Minibinder substitutions against a tautomerase cis-CaaD-like protein

The target was a tautomerase cis-CaaD-like domain-containing protein from leotiomyceta, possibly a single domain of it.

Target sequence: MPDWRIYHPTGTFTDPEHKEKLAEAITSIYTRVGLPAFYVVVIFIEMPPGTLYRAGVSCHAEGVKPFVRLTFSHIARHFPPGESPMRTNFMNRVHDTLKPYLADKAYDWEVNGEELEREFVHINGLRIPPTGSEDEQRWFRDNEPSPWGPYLAA

Starting minibinder sequence: RLKRKKLTVAEAREYVESAANFYANPKFRAFVKGLTPREIQGVYRFLWDNDPFDIDDDYIDAVRDYLR

The two are predicted to dock like this:
């Protein structure tokens, strides 16, 4: 759905409440446009020493600012192709959402996104309902998947 | 500020329908399906120049007023 992966060095995000608040904030980006909350997955990937490098330098080296690398993949919702104010404004919202948890903690950070084929997702074995459909609206209200359409698994 | 690109009718329709799909407002999605080629170009320009936080009834009314 929106699939977020947050690669962070050991020693960052040590307070579970900070992870919870960030995951909630990211989820809110999408629920405001009617995407069911359970579509939004945020995965924190703790990177031990020797597993994260930038500019050929360990992100765990003495005197180096912690560096957090974030990616998101959009499947259920896509932007118009090419550069646009819609894409720019979305990235500004991403910036505003992430800043308190990264820049304000004096971390260096980088985020990028990609779009993936809508046909290549199942949730509990179900295809996702059409955007804006009654079935999507029900999934939004219930915050869980349920059978829909004659060709989808029950 | 990005410079608005001139698009063919087909390209403008793809932009408008993709944006309508992303915001997922049922009224707006239905509205854009019924538009003429000239109207699609107008909606493309409006969306480009006035990208919304989300699409609600006030935004749809503003689009309609722009097309008049």
């Amino acid at each position: 759905m929106p699939d977020w992966r947050i690669y962070h060095p050991t020693g960052t995000f040590t307070d579970p409440e900070h992870k919870e608040k960030l995951a909630e904030a990211i989820t809110s980006i999408y629920t405001r446009v009617g995407l069911p909350a359970f579509y939004v997955v945020v995965i924190f990937i703790e990177m031990p020493p020797g597993t994260l490098y930038r500019a050929g330098v360990s992100c765990h080296a003495e005197g180096v600012k912690p560096f957090v690398r974030l990616t998101f993949s959009h499947i259920a919702r896509h932007f118009p192709p090419g550069e646009s104010p819609m894409r720019t404004n979305f990235m500004n919202r991403v910036h505003d959402t992430l800043k308190p948890y990264l820049a304000d903690k004096a971390y260096d950070w980088e985020v990028n996104g990609e779009e993936l084929e809508r046909e290549f997702v199942h949730i509990n074995g179900l295809r996702i309902p059409p955007t804006g459909s009654e079935d999507e609206q029900r999934w939004f209200r219930d915050n869980e998947p349920s059978p829909w359409g004659p060709y989808l698994a029950a | 500020r990005l410079k608005r690109k001139k698009l063919t009718v087909a390209e403008a329709r793809e932009y408008v329908e993709s944006a309508a799909n992303f915001y997922a407002n049922p009224k707006f999605r239905a509205f854009v399906k019924g538009l003429t080629p000239r109207e699609i170009q107008g909606v493309y320009r409006f969306l480009w120049d006035n990208d919304p936080f989300d699409i609600d009834d006030d935004y749809i009314d503003a689009v309609r007023d722009y097309l008049r």

Nothing here was measured: all structures and all effects on binding are predictions.

Step 1. The starting design served as the reference, the best design so far, and received arginine in place of Leu2. This loop leucine lay against the target's Glu83, Ser84 and Pro85. The variant's predicted affinity was far lower than that of the reference, and it was dropped. It could not be placed reliably on the target. Although arginine might have paired with Glu83, the site probably favored a nonpolar side chain over the proline ring.

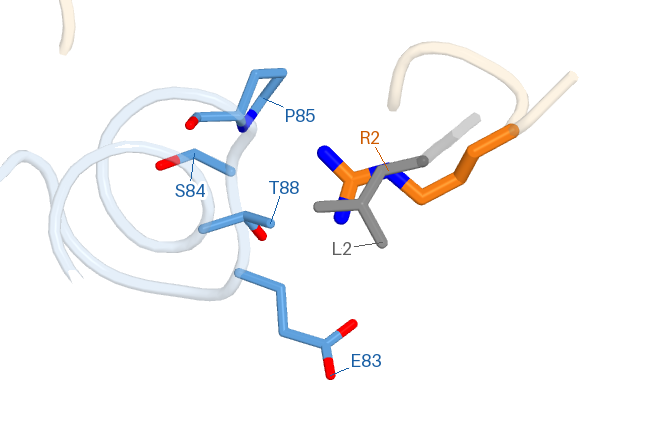
Arginine in place of Leu2 near target Glu83, Ser84, Pro85 and Thr88, with the variant laid onto the earlier pose (old side chain gray, new one orange, target residues blue). In every panel, a dashed line is a polar contact in that particular model; the description keeps to bonds found in a majority of the models.

Step 2. Aspartate went in place of the binder's Asn21, a first-helix residue that only grazed the target's Arg77 and Thr131. The substitution was a large predicted loss for binding and was not kept. Aspartate made the same faint contacts, so these did not explain the result. Possibly the site needed the amide's hydrogen-bond donor, which a carboxylate lacks.

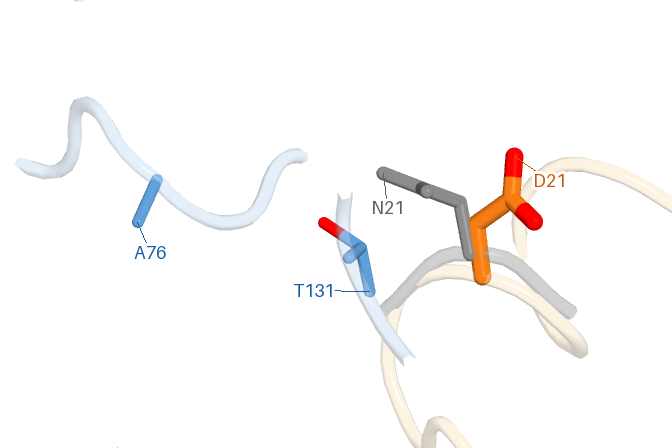
Aspartate in place of Asn21, with target Ala76 and Thr131.

Step 3. Isoleucine was put in place of Lys5, a binder loop residue in marginal contact with the target's Glu83. The variant was predicted to bind much less strongly than the reference, which stayed. No dependable binding arrangement emerged. So slight a contact hardly accounted for the drop, and the branched side chain may instead have changed the loop's preferred shape.

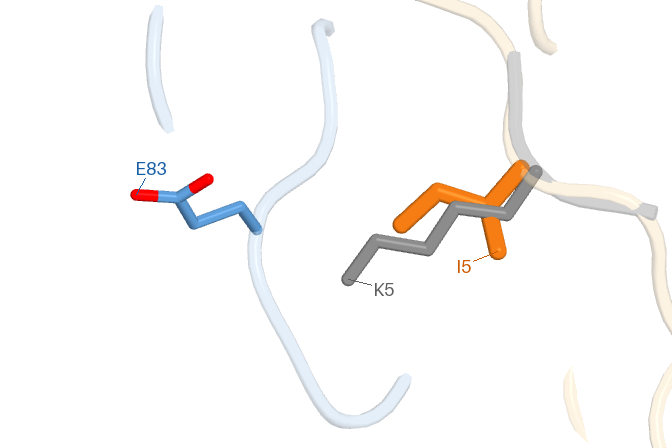
Isoleucine in place of Lys5 near target Glu83, with the variant laid onto the earlier pose.

Step 4. Two binder loop substitutions came together: proline in place of Lys5, which brushed the target's Glu83, and aspartate in place of Phe53, which rested against the target's Arg32 and Arg93. The computed affinity was higher than that of the reference, and the variant became the new reference. Pro5 had no lasting contact with the target, while Asp53 formed a salt bridge with Arg93. A carboxylate plausibly suited this positively charged patch, and proline may have stiffened its own loop, but neither substitution was tested alone. Evidently lysine itself was not required at position 5.

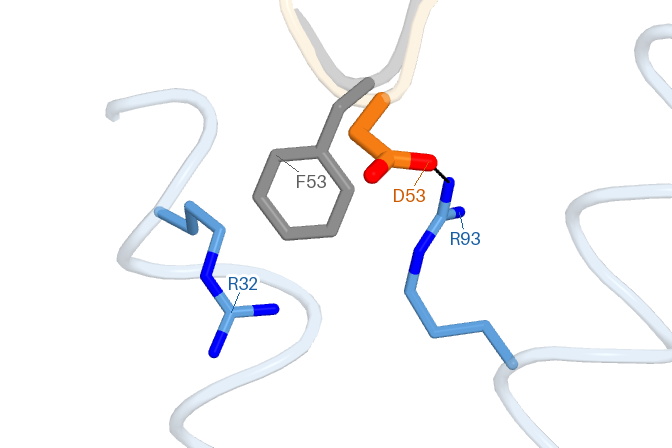
Aspartate in place of Phe53, with target Arg32 and Arg93.

Step 5. Tyrosine was tried in place of Asp51. This binder loop residue sat against Pro85 and Met86 on a target helix and hydrogen-bonded to Asn89 of the same helix. In the prediction, tyrosine was a major loss for binding, and Asp51 was retained. The position of the variant on the target was uncertain. A bulky ring probably could not fit where the short aspartate had, or reproduce its hydrogen bond.

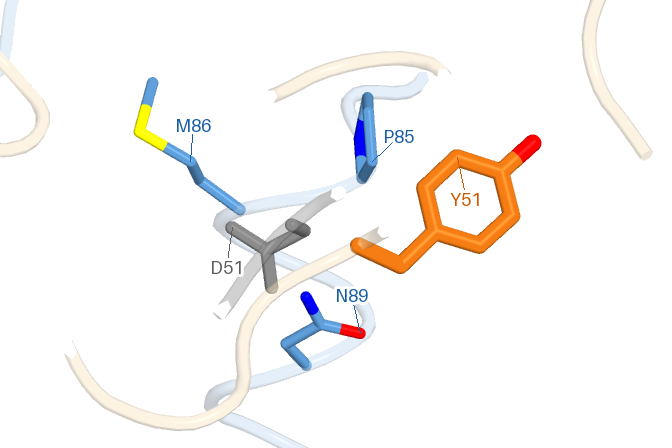
Tyrosine in place of Asp51, with target Pro85, Met86 and Asn89.

Step 6. Asparagine went in place of Trp48, which reached from the binder's third helix to cover the target's Ser84 and Pro85. Modelled binding was far weaker than for the reference, so the tryptophan stayed. The prediction did not settle on a trustworthy complex. Aromatic rings stack well against proline, and a small polar amide likely could not replace that broad surface.

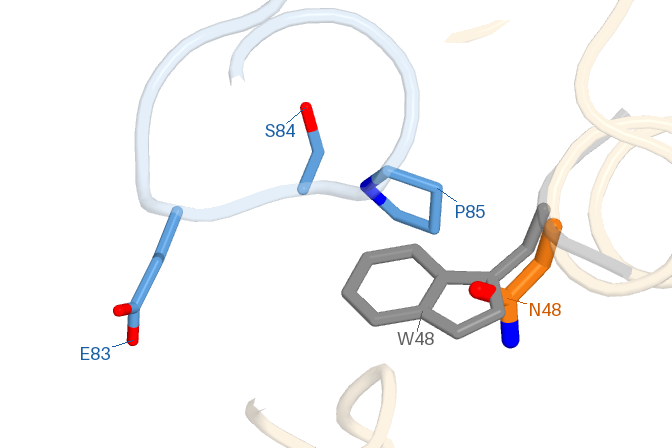
Asparagine in place of Trp48 near target Glu83, Ser84 and Pro85, with the variant laid onto the earlier pose.

Step 7. Phenylalanine was put in place of Ala19, a residue of the binder's first helix that touched the target's Met86. The variant's expected affinity was about the same as that of the reference, which was left unchanged. Phe19 also lay against Met86 and gained no other firm partner. There seemed to be room for a larger nonpolar group, but little to gain from it.

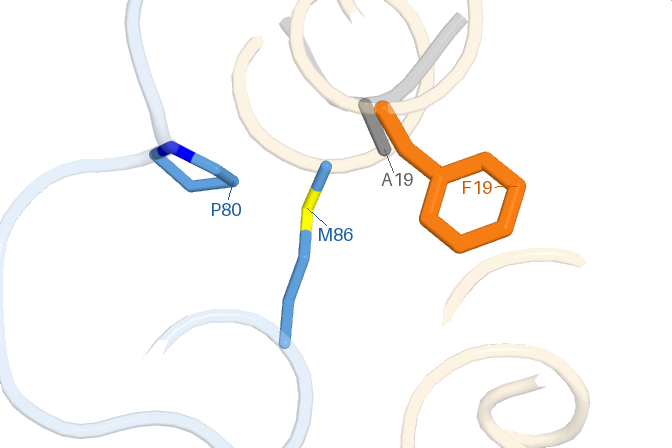
Phenylalanine in place of Ala19, with target Pro80 and Met86.

Step 8. Proline went in place of the binder's Asp53, the salt-bridge partner of the target's Arg93. This was a heavy predicted loss for binding, and aspartate was kept. Pro53 made only glancing contact with the target's Arg32, Val33 and Arg93. The missing charge pair was a likely cause, though the earlier phenylalanine had managed without one. Proline directly after the binder's Pro52 may also have strained the loop.

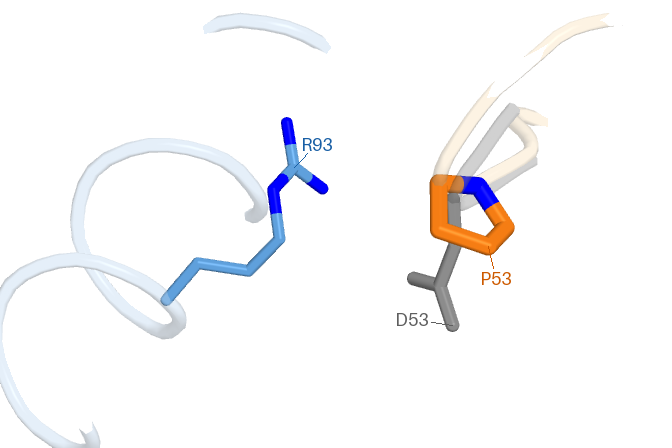
Proline in place of Asp53, with target Arg93.

Step 9. The binder received asparagine in place of Tyr15 and tryptophan in place of Ala24. Tyr15, in the first helix, leaned on the target's Pro80 and Ser84, and Ala24, in a loop, skimmed the target's Val33, Arg77 and Thr131. The variant was computed to bind much less strongly than the reference and was discarded. Its placement on the target was unreliable. Losing the ring over Pro80, crowding position 24, or both could have been responsible.

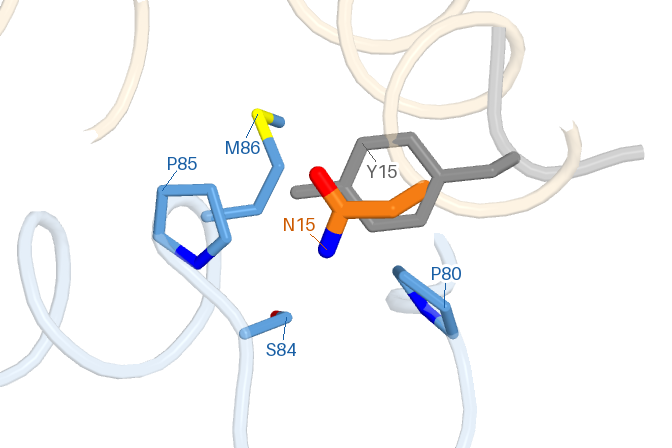
Asparagine in place of Tyr15, with target Pro80, Ser84, Pro85 and Met86.

Step 10. Tryptophan was tried in place of Phe22 in the binder's first helix. The phenylalanine nestled among the target's Arg77, His78, Phe79, Met86 and Phe90, with a backbone hydrogen bond to Arg77. Predicted affinity was higher than that of the reference, and Trp22 was carried forward. It preserved all those interactions and also reached His74 on a target strand. The larger ring system probably filled this mostly aromatic and nonpolar pocket more completely.

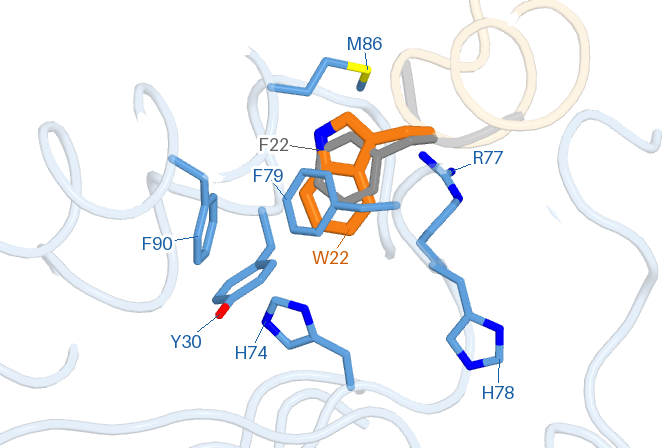
Tryptophan in place of Phe22, with target Tyr30, His74, Arg77, His78, Phe79, Met86 and Phe90.

Step 11. Tyrosine went in place of Ser18, one helical turn from the binder's Trp22. The serine touched the target's Pro80. Tyrosine was a predicted gain for binding, and this variant became the reference. Tyr18 lay along the target loop at His78, Phe79, Pro80 and Pro81. Elsewhere, the binder's Tyr15 picked up the target's Met86 and Leu2 regained a contact with Pro85, while Glu14 lost Pro81. The ring likely helped by covering a proline-rich surface mostly beyond the reach of serine.

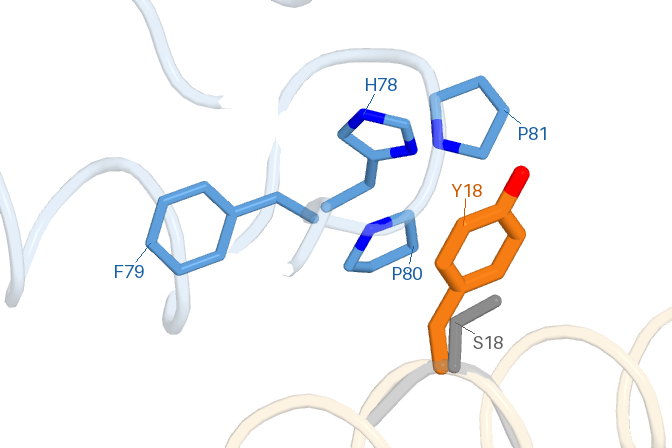
Tyrosine in place of Ser18, with target His78, Phe79, Pro80 and Pro81.

Step 12. Valine was put in place of Ile55, a binder loop residue with no persistent contact with the target. The variant was expected to bind far less strongly than the reference and was set aside. Valine did not engage the target either, so contacts offered no explanation. The isoleucine may have supported the loop carrying the binder's Asp51 and Asp53.

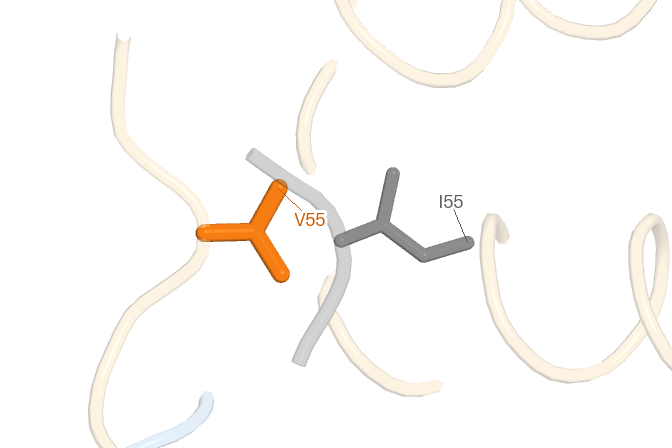
Valine in place of Ile55, with no target residue close enough to be drawn.

Step 13. Serine went in place of the binder's Ala24, which lightly touched the target's Val33, Arg77 and Thr131. The variant's modelled affinity was lower than that of the reference, so alanine remained. Ser24 hydrogen-bonded to the target's Glu136, but the binder's Leu2 lost its contact with Pro85. The new bond may have shifted the binder slightly, or failed to repay the cost of stripping water from two polar groups.

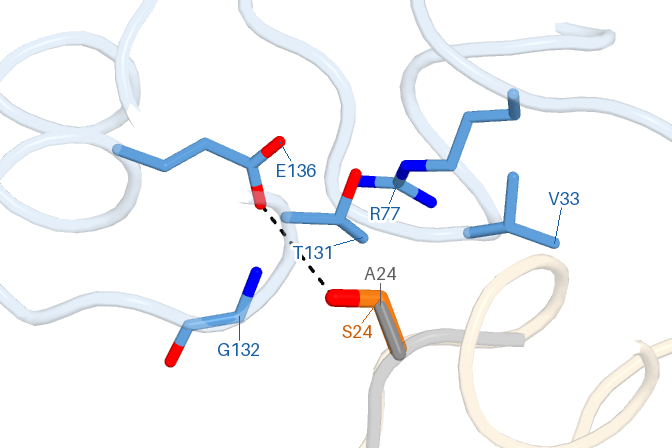
Serine in place of Ala24, with target Val33, Arg77, Thr131, Gly132 and Glu136.

Step 14. Glycine was then tried in place of the same Ala24, at the fringe of the target's Val33, Arg77 and Thr131. The substitution was predicted to be roughly binding-neutral, and the reference stood. Gly24 grazed those residues and the target's Gly132. The methyl group apparently contributed little, which suggested that serine's cost had come from its added hydroxyl.

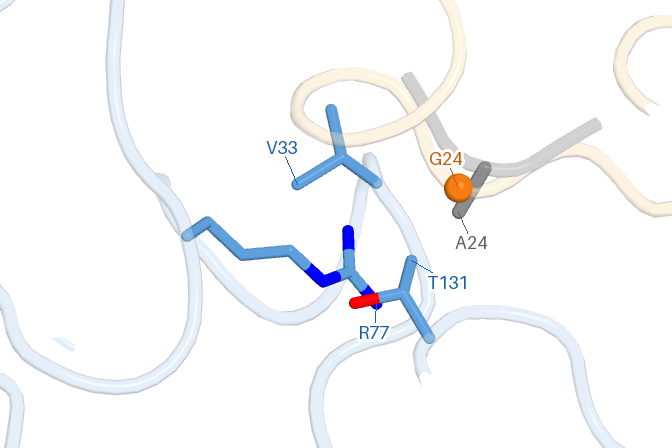
Glycine in place of Ala24, with target Val33, Arg77 and Thr131.

Step 15. The binder received phenylalanine in place of Leu2 and glycine in place of Arg29. Leu2 contacted the target's Glu83, Ser84 and Pro85, and Arg29, in the second helix, hydrogen-bonded to the backbone of the target's Thr131. The variant was predicted to bind less strongly than the reference, and neither substitution was kept. Phe2 held on to Glu83 and Pro85 but exchanged Ser84 for Thr88, while Gly29 had no stable contact. The lost hydrogen bond and glycine's tendency to loosen helices were plausible causes, though the phenylalanine could have shared the blame.

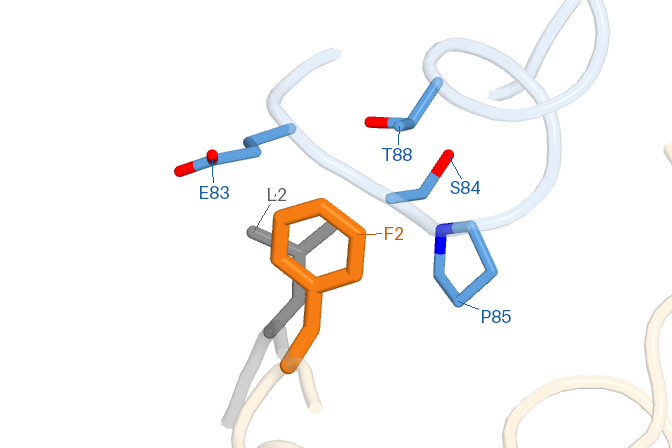
Phenylalanine in place of Leu2, with target Glu83, Ser84, Pro85 and Thr88.

Step 16. Glycine went in place of the binder's Ala19, whose methyl group met the target's Met86. Computed affinity fell far below that of the reference, and the variant was dropped. Gly19 scarcely reached Met86. The binder's Trp22 and Tyr23 both lost that methionine, and Tyr23 met the target's Val33 instead. Since phenylalanine had been tolerated, position 19 seemed to need some nonpolar side chain, both to touch Met86 and to steady the helix presenting the neighboring rings.

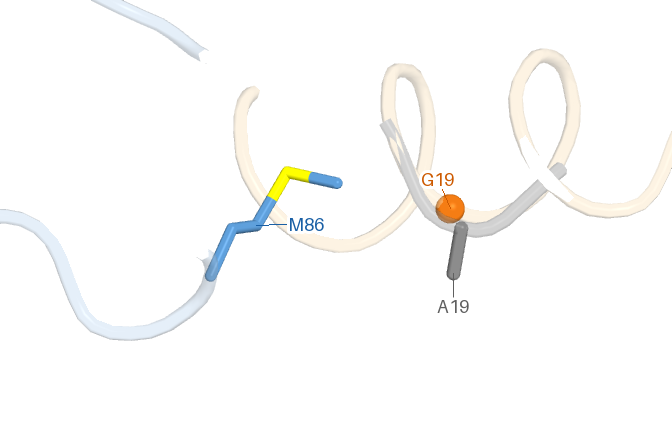
Glycine in place of Ala19 near target Met86, with the old binder laid onto the new pose.

Step 17. Isoleucine was put in place of both Tyr18 and Ala19 in the binder. The tyrosine spanned the target's His78 to Pro81, and the alanine touched Met86. The pair was a predicted loss for binding and was not adopted. Ile18 reached only Phe79 and Pro80, while Ile19 contacted Pro80 and Met86. The binder's Tyr15 lost Met86, its Tyr23 gained the target's Val33, and its Asp53 gained a backbone hydrogen bond with the target's Arg32. Reduced coverage of the target loop was a likely cause, but an effect of Ile19 could not be excluded.

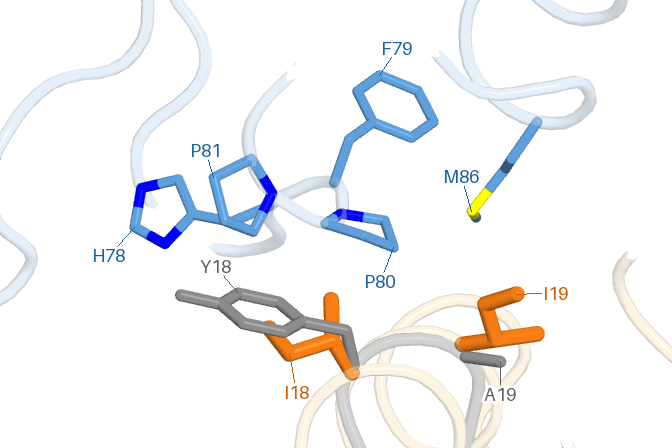
Isoleucine in place of Tyr18 and Ala19, with target His78, Phe79, Pro80, Pro81 and Met86.

The best design overall was the reference from step 11, carrying Pro5, Tyr18, Trp22 and Asp53. It was predicted to bind far more strongly than the starting design, with a confidently modelled interface.

Final minibinder sequence: RLKRPKLTVAEAREYVEYAANWYANPKFRAFVKGLTPREIQGVYRFLWDNDPDDIDDDYIDAVRDYLR

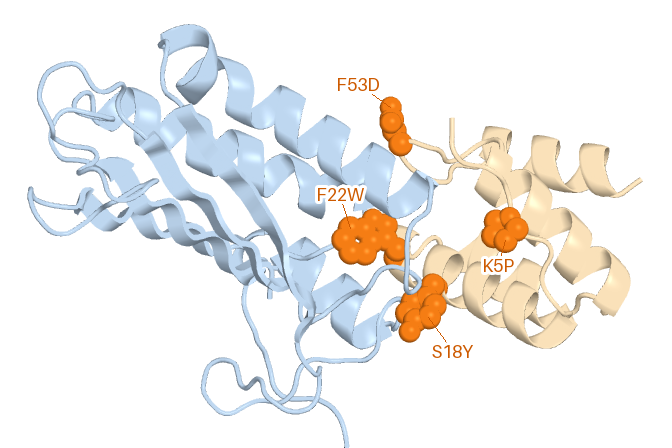
The whole final complex, with the target pale blue, the binder pale orange and the side chains that differ from the start as orange spheres.

Against this target, the predictions favored aromatic side chains along the binder's first helix: Trp22 in the pocket formed by the target's His74, Arg77 to Phe79, Met86 and Phe90, Tyr18 along the loop from His78 to Pro81, and probably Tyr15 over Pro80. The target's Met86 was a shared partner of the binder's Tyr15, Ala19, Trp22 and Tyr23, with alanine sufficient at position 19. Around the target's Pro85, they favored the binder's nonpolar Leu2 and broad Trp48.

The favored polar contacts paired the binder's Asp51 with the target's Asn89, Asp53 with Arg93, and Asn21 and probably Arg29 with Thr131, to which Asn21 hydrogen-bonded in the final model. Position 24 fared best as alanine or glycine. The predictions argued against arginine at 2, glycine at 19, aspartate at 21, a small polar residue at 48, a bulky ring at 51 and proline at 53. They also disfavored isoleucine at 5 and valine at 55, loop positions that mattered despite little or no contact with the target.